User: The target is a DUF2938 domain-containing protein from Rhodobacterales: MDMDWTAIQQAALAGLIATGVIDLAGWARARWFGIIGPDWGLVGRWIWGLGVGRLVLRAQDKKTPAIPQERMLGWVFHYAVGIALALGFCGIDGFNWLTQPEPMVPTLYGLATVALPFCLMQPSLGAGFAARKTPNPTLARVNSLITHGVFGFGLYAGSLFLNLFQVGL
The starting design is a 66-residue minibinder: MSEKMKEVKEAVLKYGNPDSPDYDRILELIDKIKDAEDIGPYLALSFRNQQGSYDDILDLLEEEAK

A model of the two together, with the target as the first chain:
Amino acid sequence: MDMDWTAIQQAALAGLIATGVIDLAGWARARWFGIIGPDWGLVGRWIWGLGVGRLVLRAQDKKTPAIPQERMLGWVFHYAVGIALALGFCGIDGFNWLTQPEPMVPTLYGLATVALPFCLMQPSLGAGFAARKTPNPTLARVNSLITHGVFGFGLYAGSLFLNLFQVGL
Amino acid sequence: MSEKMKEVKEAVLKYGNPDSPDYDRILELIDKIKDAEDIGPYLALSFRNQQGSYDDILDLLEEEAK
């Protein structure tokens, strides 16, 4: 089955926009509520370690501050995941979320993607499944749900924005 | 106590879990540490962003308190 190249490009752009929306929302939450998002440098250290067989970051791996290369890799991974999730949504919902945007289904999809940090990233960073090993697991879980709900709404908002450009504005 | 360790203590009080069996021990260890420029920012951030393991935090605090 051949995929429409234009629709793939629009899904990728919507994923990029949605990831930017969660970063903007993260900045606002930090500014007004003191809630700090992930250290993308430590995420980058984790991703680098996968390439050499280190599946989990341990205490000794975290004793030093992240270096710029690790931060860049973590940020690249962050946006790559956002784009991949938008493309994955096309596999589940087709392309209607791009051509006829509505807010509910993308937001529910975004919330469902919280399974990725709960089951993969958080255990790999030593936080345990669904952040169970962190100092305040309830706070961690709520923050993850908010971020992923905002991502899903960002897919909707990104689709609206892209439709404005395609109408020839 | 250094400014970095004050920041760590403040993060534990605000974002930590008082019902954790290690909560009092963590506060005790923080009071023993004079300066942790290397790991202080990581420790404070870990409580603020819930990215790290409580056991790892305790291990780092135990090592620094020696």
């Amino acid at each position: 089955m051949d995929m429409d190249w234009t629709a793939i490009q629009q899904a990728a752009l919507a994923g990029l926009i949605a990831t930017g929306v969660i970063d903007l929302a993260g900045w606002a939450r930090a500014r007004w509520f003191g809630i700090i998002g992930p250290d993308w440098g430590l995420v980058g250290r984790w991703i680098w370690g996968l390439g050499v067989g280190r599946l989990v970051l341990r205490a000794q791996d975290k004793k030093t501050p992240a270096i710029p290369q690790e931060r860049m890799l973590g940020w690249v991974f962050h946006y790559a995941v956002g784009i991949a999730l938008a493309l994955g949504f096309c596999g589940i919902d087709g392309f209607n979320w791009l051509t006829q945007p509505e807010p509910m289904v993308p937001t529910l999809y975004g919330l469902a993607t919280v399974a990725l940090p709960f089951c993969l990233m958080q255990p790999s960073l030593g936080a345990g499944f669904a952040a169970r090993k962190t100092p305040n697991p309830t706070l961690a879980r709520v923050n993850s749900l908010i971020t992923h709900g905002v991502f899903g709404f960002g897919l909707y908002a990104g689709s609206l924005f892209l439709n404005l450009f395609q109408v020839g504005l | 106590m250094s400014e970095k360790m004050k920041e760590v203590k403040e993060a534990v009080l605000k974002y930590g879990n008082p019902d954790s069996p290690d909560y009092d021990r963590i506060l005790e260890l923080i009071d023993k540490i004079k300066d942790a420029e290397d790991i202080g920012p990581y420790l404070a951030l870990s409580f603020r962003n819930q990215q790290g393991s409580y056991d790892d935090i305790l291990d780092l605090l135990e090592e620094e308190a020696k």
Where do they meet?

Expert: Mostly along the binder's third and fourth helices and the loop between them, which face target stretches around Ile36–Leu42, Ala59–Lys63 and Lys133–Ala140. All structures and binding effects here are inferred by computation, not observed.

User: Does Q50E make the binder stick better?

Expert: No, predicted binding is worse. Gln50, in the binder's loop, hydrogen-bonds to target Thr134 and the Asn136 backbone. Glutamate has a similar shape but lacks the amide's hydrogen-bond donor, which may be why the mutant cannot be placed reliably.

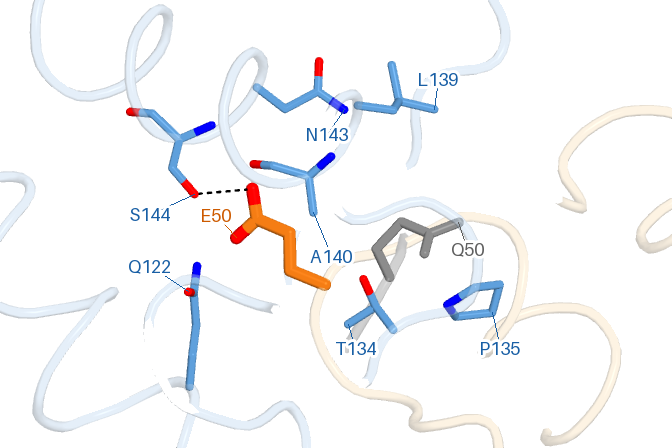
Q50E near target Thr134, Pro135 and Leu139, with the old side chain gray, the new one orange and target residues blue. The close-ups each come from a single predicted structure, whose polar contacts are dashed; the text counts only contacts that most of the models share.

User: Would Q51K disrupt binding?

Expert: Yes, severe disruption is predicted. The binder's loop residue Gln51 rests against target Pro38, Asp39 and Leu125 and hydrogen-bonds to the Asp39 backbone. Lysine leaves the binding arrangement uncertain, suggesting that a neutral amide suits this spot better.

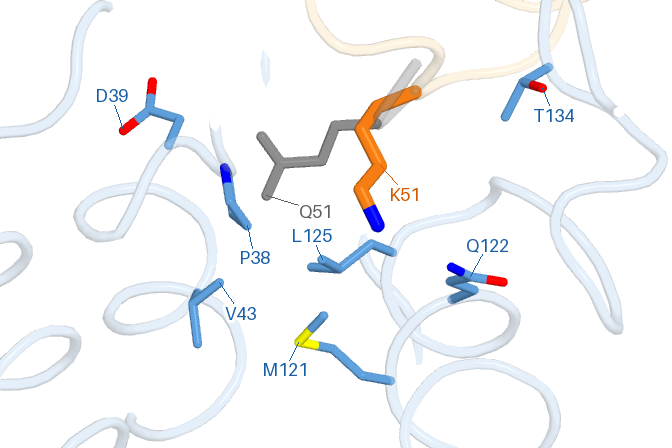
Q51K laid onto the earlier pose, near target Pro38, Asp39 and Leu125.

User: Would Q51R strengthen the grip?

Expert: No, the modelled grip is far weaker, again without a dependable pose. Despite nearby target Asp39, neither positive side chain seems able to replace glutamine's fit and backbone bond. The starting design stays.

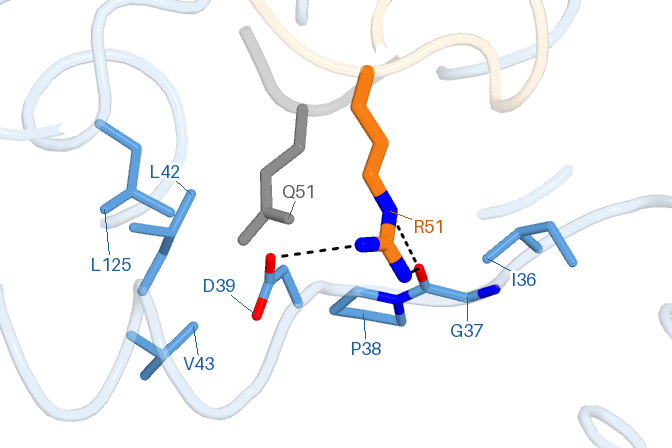
Q51R near target Pro38, Asp39, Leu42 and Leu125.

User: Is the Y54E mutant worse at binding than the best design so far?

Expert: No, it is predicted to be far better, and is carried forward. In binder helix 4, Glu54 keeps tyrosine's backbone bond to target Lys133 and its contact with Pro135, so local contacts don't explain the gain. Elsewhere, binder Tyr15, Pro41 and Leu45 now reach target Ile36, Pro65 and Leu42, respectively, while binder Gln50 leaves target Pro135.

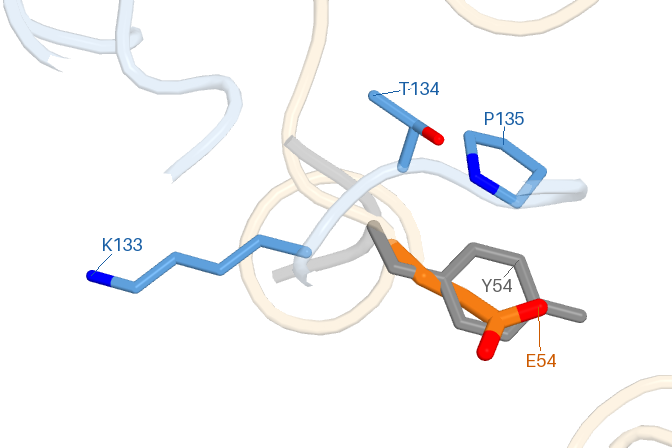
Y54E beside target Lys133, Thr134 and Pro135.

User: Would you expect Q50G to destabilise the complex?

Expert: Yes, it is likely destabilised. Glycine bonds to target Thr134 through its backbone but gives up glutamine's contacts with target Asn136, Leu139 and Ala140. The binder also shifts, suggesting that the side chain helps anchor it.

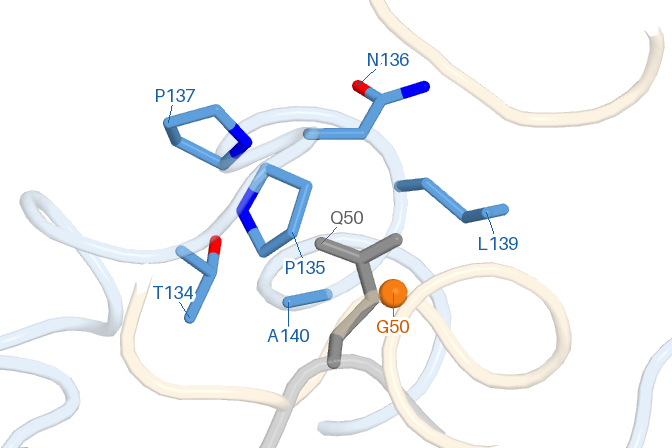
Q50G near target Thr134, Asn136, Leu139 and Ala140.

User: Does D38Y improve binding?

Expert: No, computed binding worsens. Asp38, in binder helix 3, only grazes target Lys63, and tyrosine finds no lasting partner. The contacts gained with Y54E disappear while others form, leaving the cause unclear.

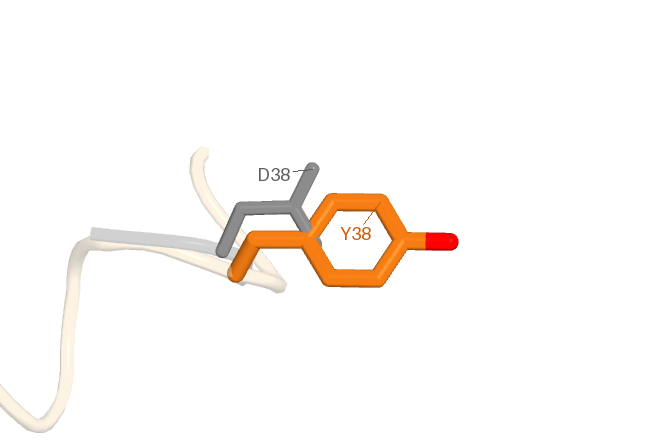
D38Y with the old binder laid onto the new pose and no target residue close enough to draw.

User: Would I39L+P41Q+D56E disrupt binding?

Expert: No, predicted binding improves, and all three are kept. In binder helix 3, Pro41 touches only target Pro65, whereas the longer Gln41 also reaches Lys63 and Thr64. Binder residue 39 still has no stable contact, and residue 56 stays against target Ala59. Binder Leu45 and Leu60 pick up target Lys62 and Lys63, respectively. The broader contact may help, but no single mutation can be credited.

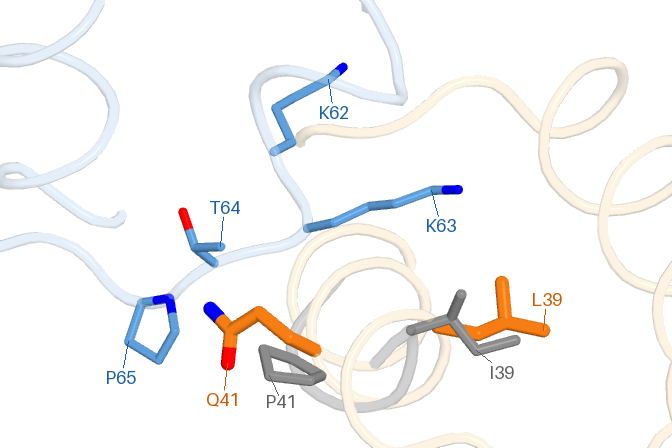
P41Q and I39L with target Lys62, Lys63, Thr64 and Pro65.

User: Would Q41W+N49F+E54L tighten the binder's hold?

Expert: No, the predicted hold is far weaker. Binder Trp41 adds contact with target Lys62, and binder Leu54 keeps glutamate's contacts. In binder helix 3, Phe49 trades a hydrogen bond to the target's Gly37 backbone for contact with Ile36, Pro38 and Asp39. That trade may be costly, though this mutant cannot separate the three effects.

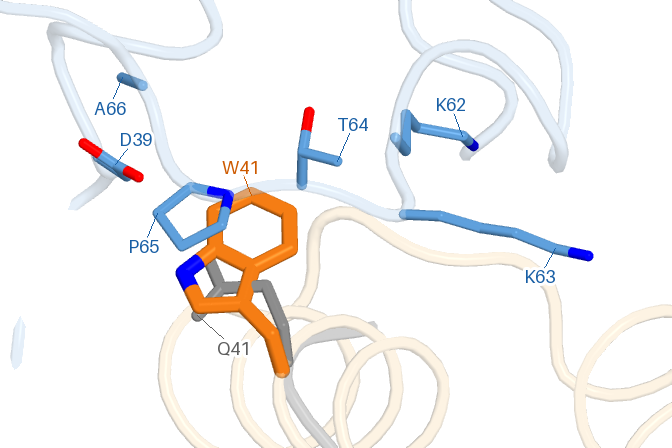
Q41W beside target Lys62, Lys63, Thr64 and Pro65.

User: Does G16S+Y42F+E54V bind worse than the best design so far?

Expert: Yes, it is predicted to be worse. The binder's loop residue 16 loses its backbone bond to target Asn136. Binder Phe42, lacking tyrosine's hydroxyl, no longer settles against target Ala59, Lys62 and Lys63, while binder Val54 adds contact with target Thr134. Either loss could matter, but neither is isolated.

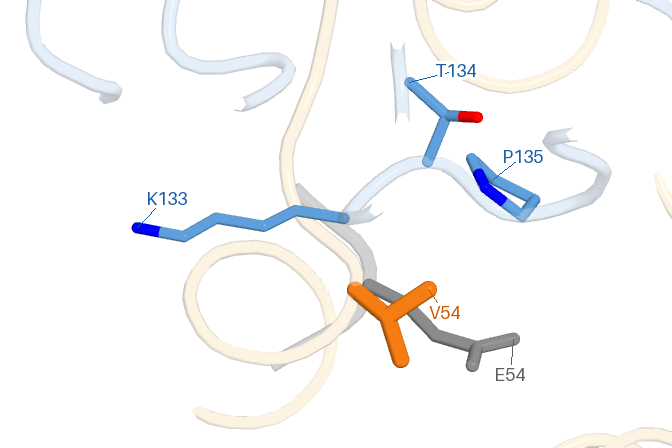
E54V beside target Lys133, Thr134 and Pro135.

User: Would you expect Y42E to make the complex less stable?

Expert: Yes, it is expected to be much less stable, and no reliable pose emerges. Tyr42, in binder helix 3, lies against target Ala59, Lys62 and Lys63. Lysines have long hydrocarbon stems, so a broad ring may serve them better here than an opposite charge.

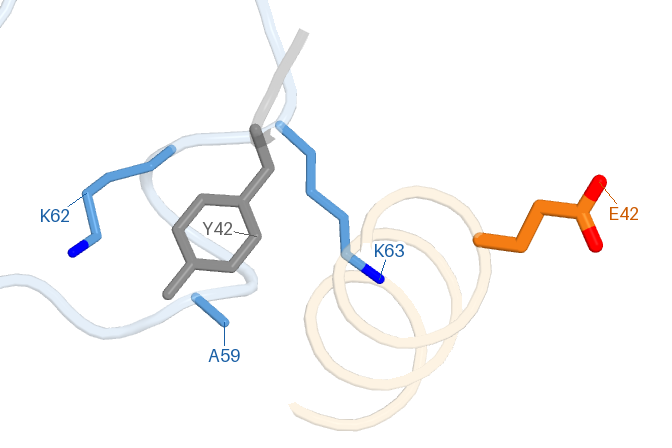
Y42E laid onto the earlier pose, near target Ala59, Lys62 and Lys63.

User: Does F47L help the binder stick?

Expert: No, predicted binding is far worse. Leucine in binder helix 3 still meets target Pro135, but binder Gln41 loses target Lys63, Thr64 and Pro65, despite new contacts elsewhere. Aromatic faces stack well against proline, an interaction leucine probably cannot replace.

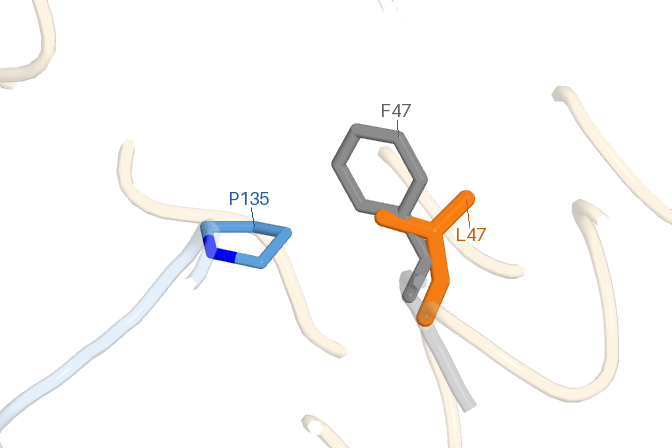
F47L beside target Pro135.

User: Would D38T+E54D+E56V disturb binding?

Expert: Yes, modelled binding falls sharply. Binder Asp54 keeps glutamate's contacts, but binder Thr38 and Val56 only brush target Lys63 and Ala59, respectively, where their predecessors sit snugly. Looser contact and less negative charge near the target's lysines may contribute, though the individual effects are unresolved.

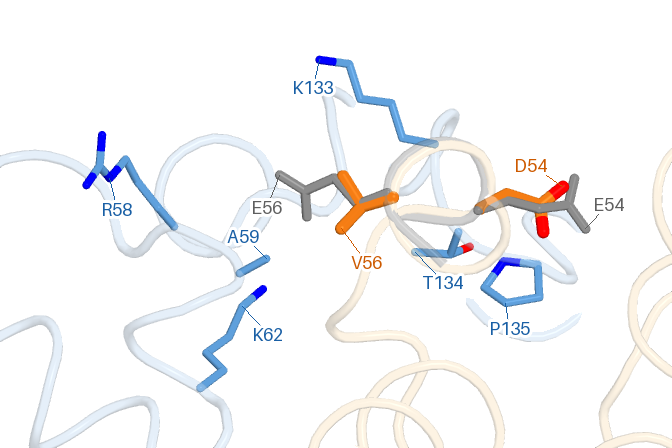
E54D and E56V with target Ala59, Lys62, Lys133 and Pro135.

User: Would F47I give a stronger grip?

Expert: No, the computed grip is far weaker. Unlike phenylalanine, isoleucine hardly reaches target Pro135, and binder Leu45 loses target Lys62. Together with F47L, this suggests that the position needs the ring, and hydrophobicity alone is insufficient.

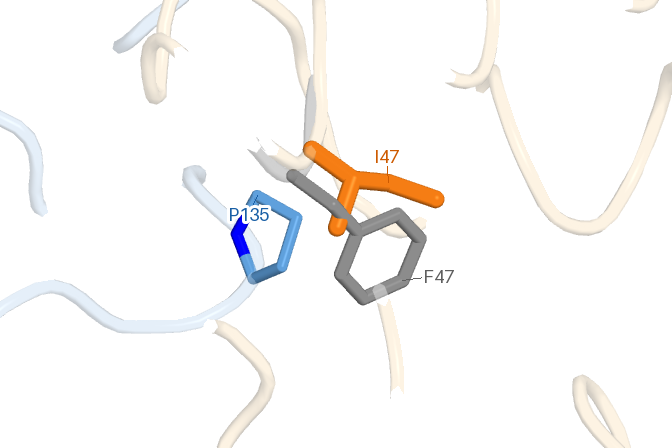
F47I beside target Pro135.

User: Is S53N worse at binding than the best design so far?

Expert: No, it is predicted to be better, and is kept. The binder's loop residue Ser53 only skims target Gly126 and Lys133. Asparagine hydrogen-bonds to that glycine's backbone and rests against the lysine, probably because its amide reaches farther. Binder Gln50 also gains contact with target Leu139.

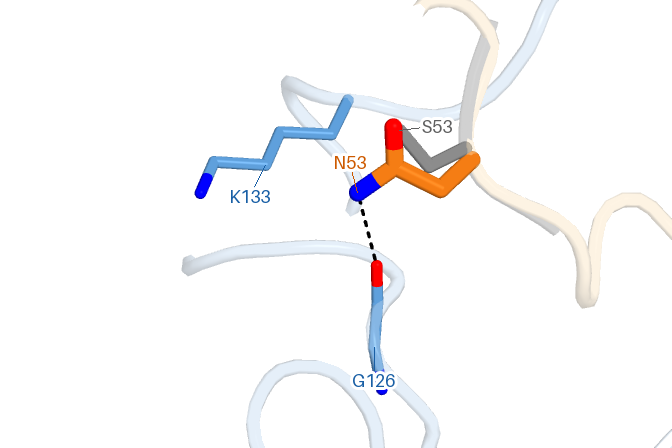
S53N beside target Gly126 and Lys133.

User: Would you expect Q41W+F47N+E54N to destabilise the complex?

Expert: Yes, a large loss of stability is expected. Binder residue 41 loses its hold on target Lys63, Thr64 and Pro65, and binder residue 47 on target Pro135. Binder residue 54 loses its backbone bond to target Lys133. With several supports gone together, no one mutation takes the blame.

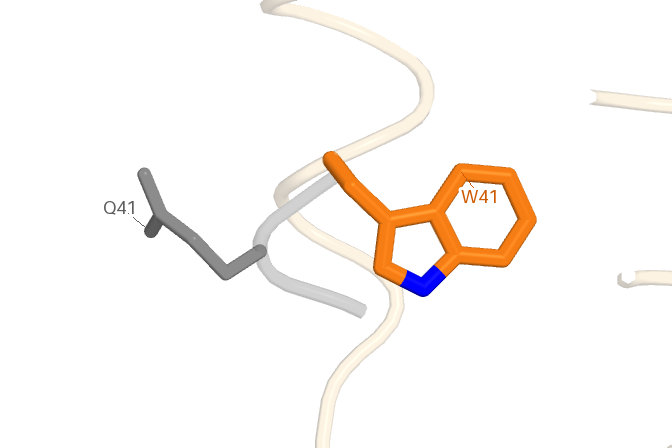
Q41W with the old binder laid onto the new pose and no target residue near enough to show.

User: Does N49F alone make the binder stick better?

Expert: No, predicted binding is far worse. The ring spreads over target Ile36 through Asp39, but asparagine's bond to the Gly37 backbone disappears, and binder Gln41 and Leu45 lose contacts too. This target loop seems to prefer a polar partner to added bulk, which may also help explain Q41W+N49F+E54L.

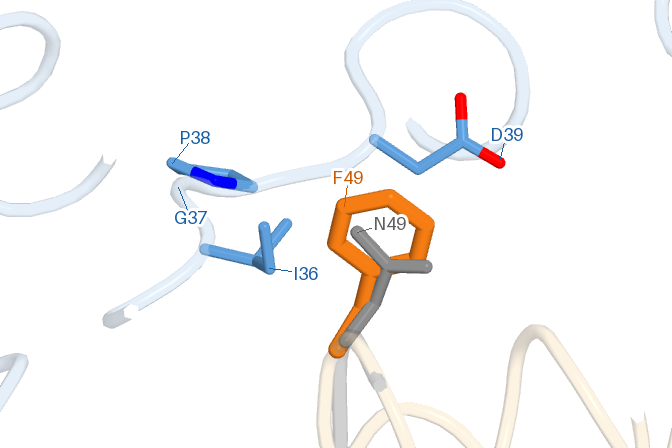
N49F beside target Ile36, Gly37, Pro38 and Asp39.

User: Which design is best overall?

Expert: The one carrying I39L+P41Q+S53N+Y54E+D56E. It is predicted to bind far better than the start, with a confidently modelled interface.
Its sequence is: MSEKMKEVKEAVLKYGNPDSPDYDRILELIDKIKDAEDLGQYLALSFRNQQGNEDEILDLLEEEAK

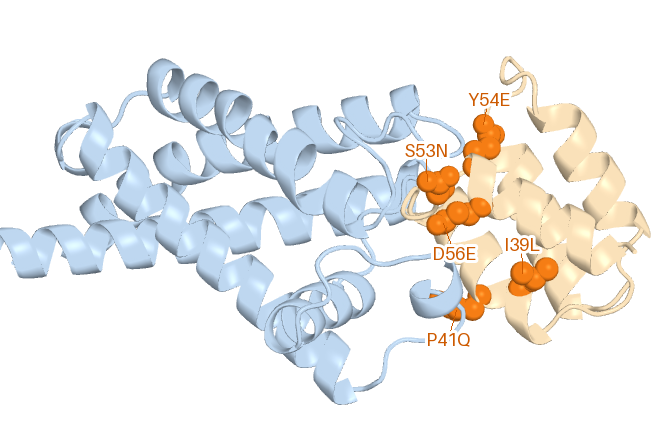
The whole final complex, with the target pale blue, the binder pale orange and side chains that differ from the start as orange spheres.

User: What does this target want from a binder?

Expert: The predictions favor neutral amides that hydrogen-bond to the backbone of the target's loops: binder Asn49, Gln50, Gln51 and Asn53 pair with target Gly37, Asn136, Asp39 and Gly126, respectively. They also favor aromatic support, with binder Phe47 against target Pro135 and binder Tyr42 against target Ala59, Lys62 and Lys63.

At binder position 54, glutamate is strongly preferred to tyrosine, for reasons the contacts leave open. Binder Gln41 along target Lys63–Pro65 and binder Glu56 at target Ala59 extend the interface, although their benefit is seen only together with I39L.

On the binder, the predictions argue against glutamate or glycine at 50, positive charge at 51, leucine or isoleucine at 47, glutamate at 42 and phenylalanine at 49. Touching more of the target, or offering an opposite charge, does not appear to repay the loss of a well-placed amide or ring.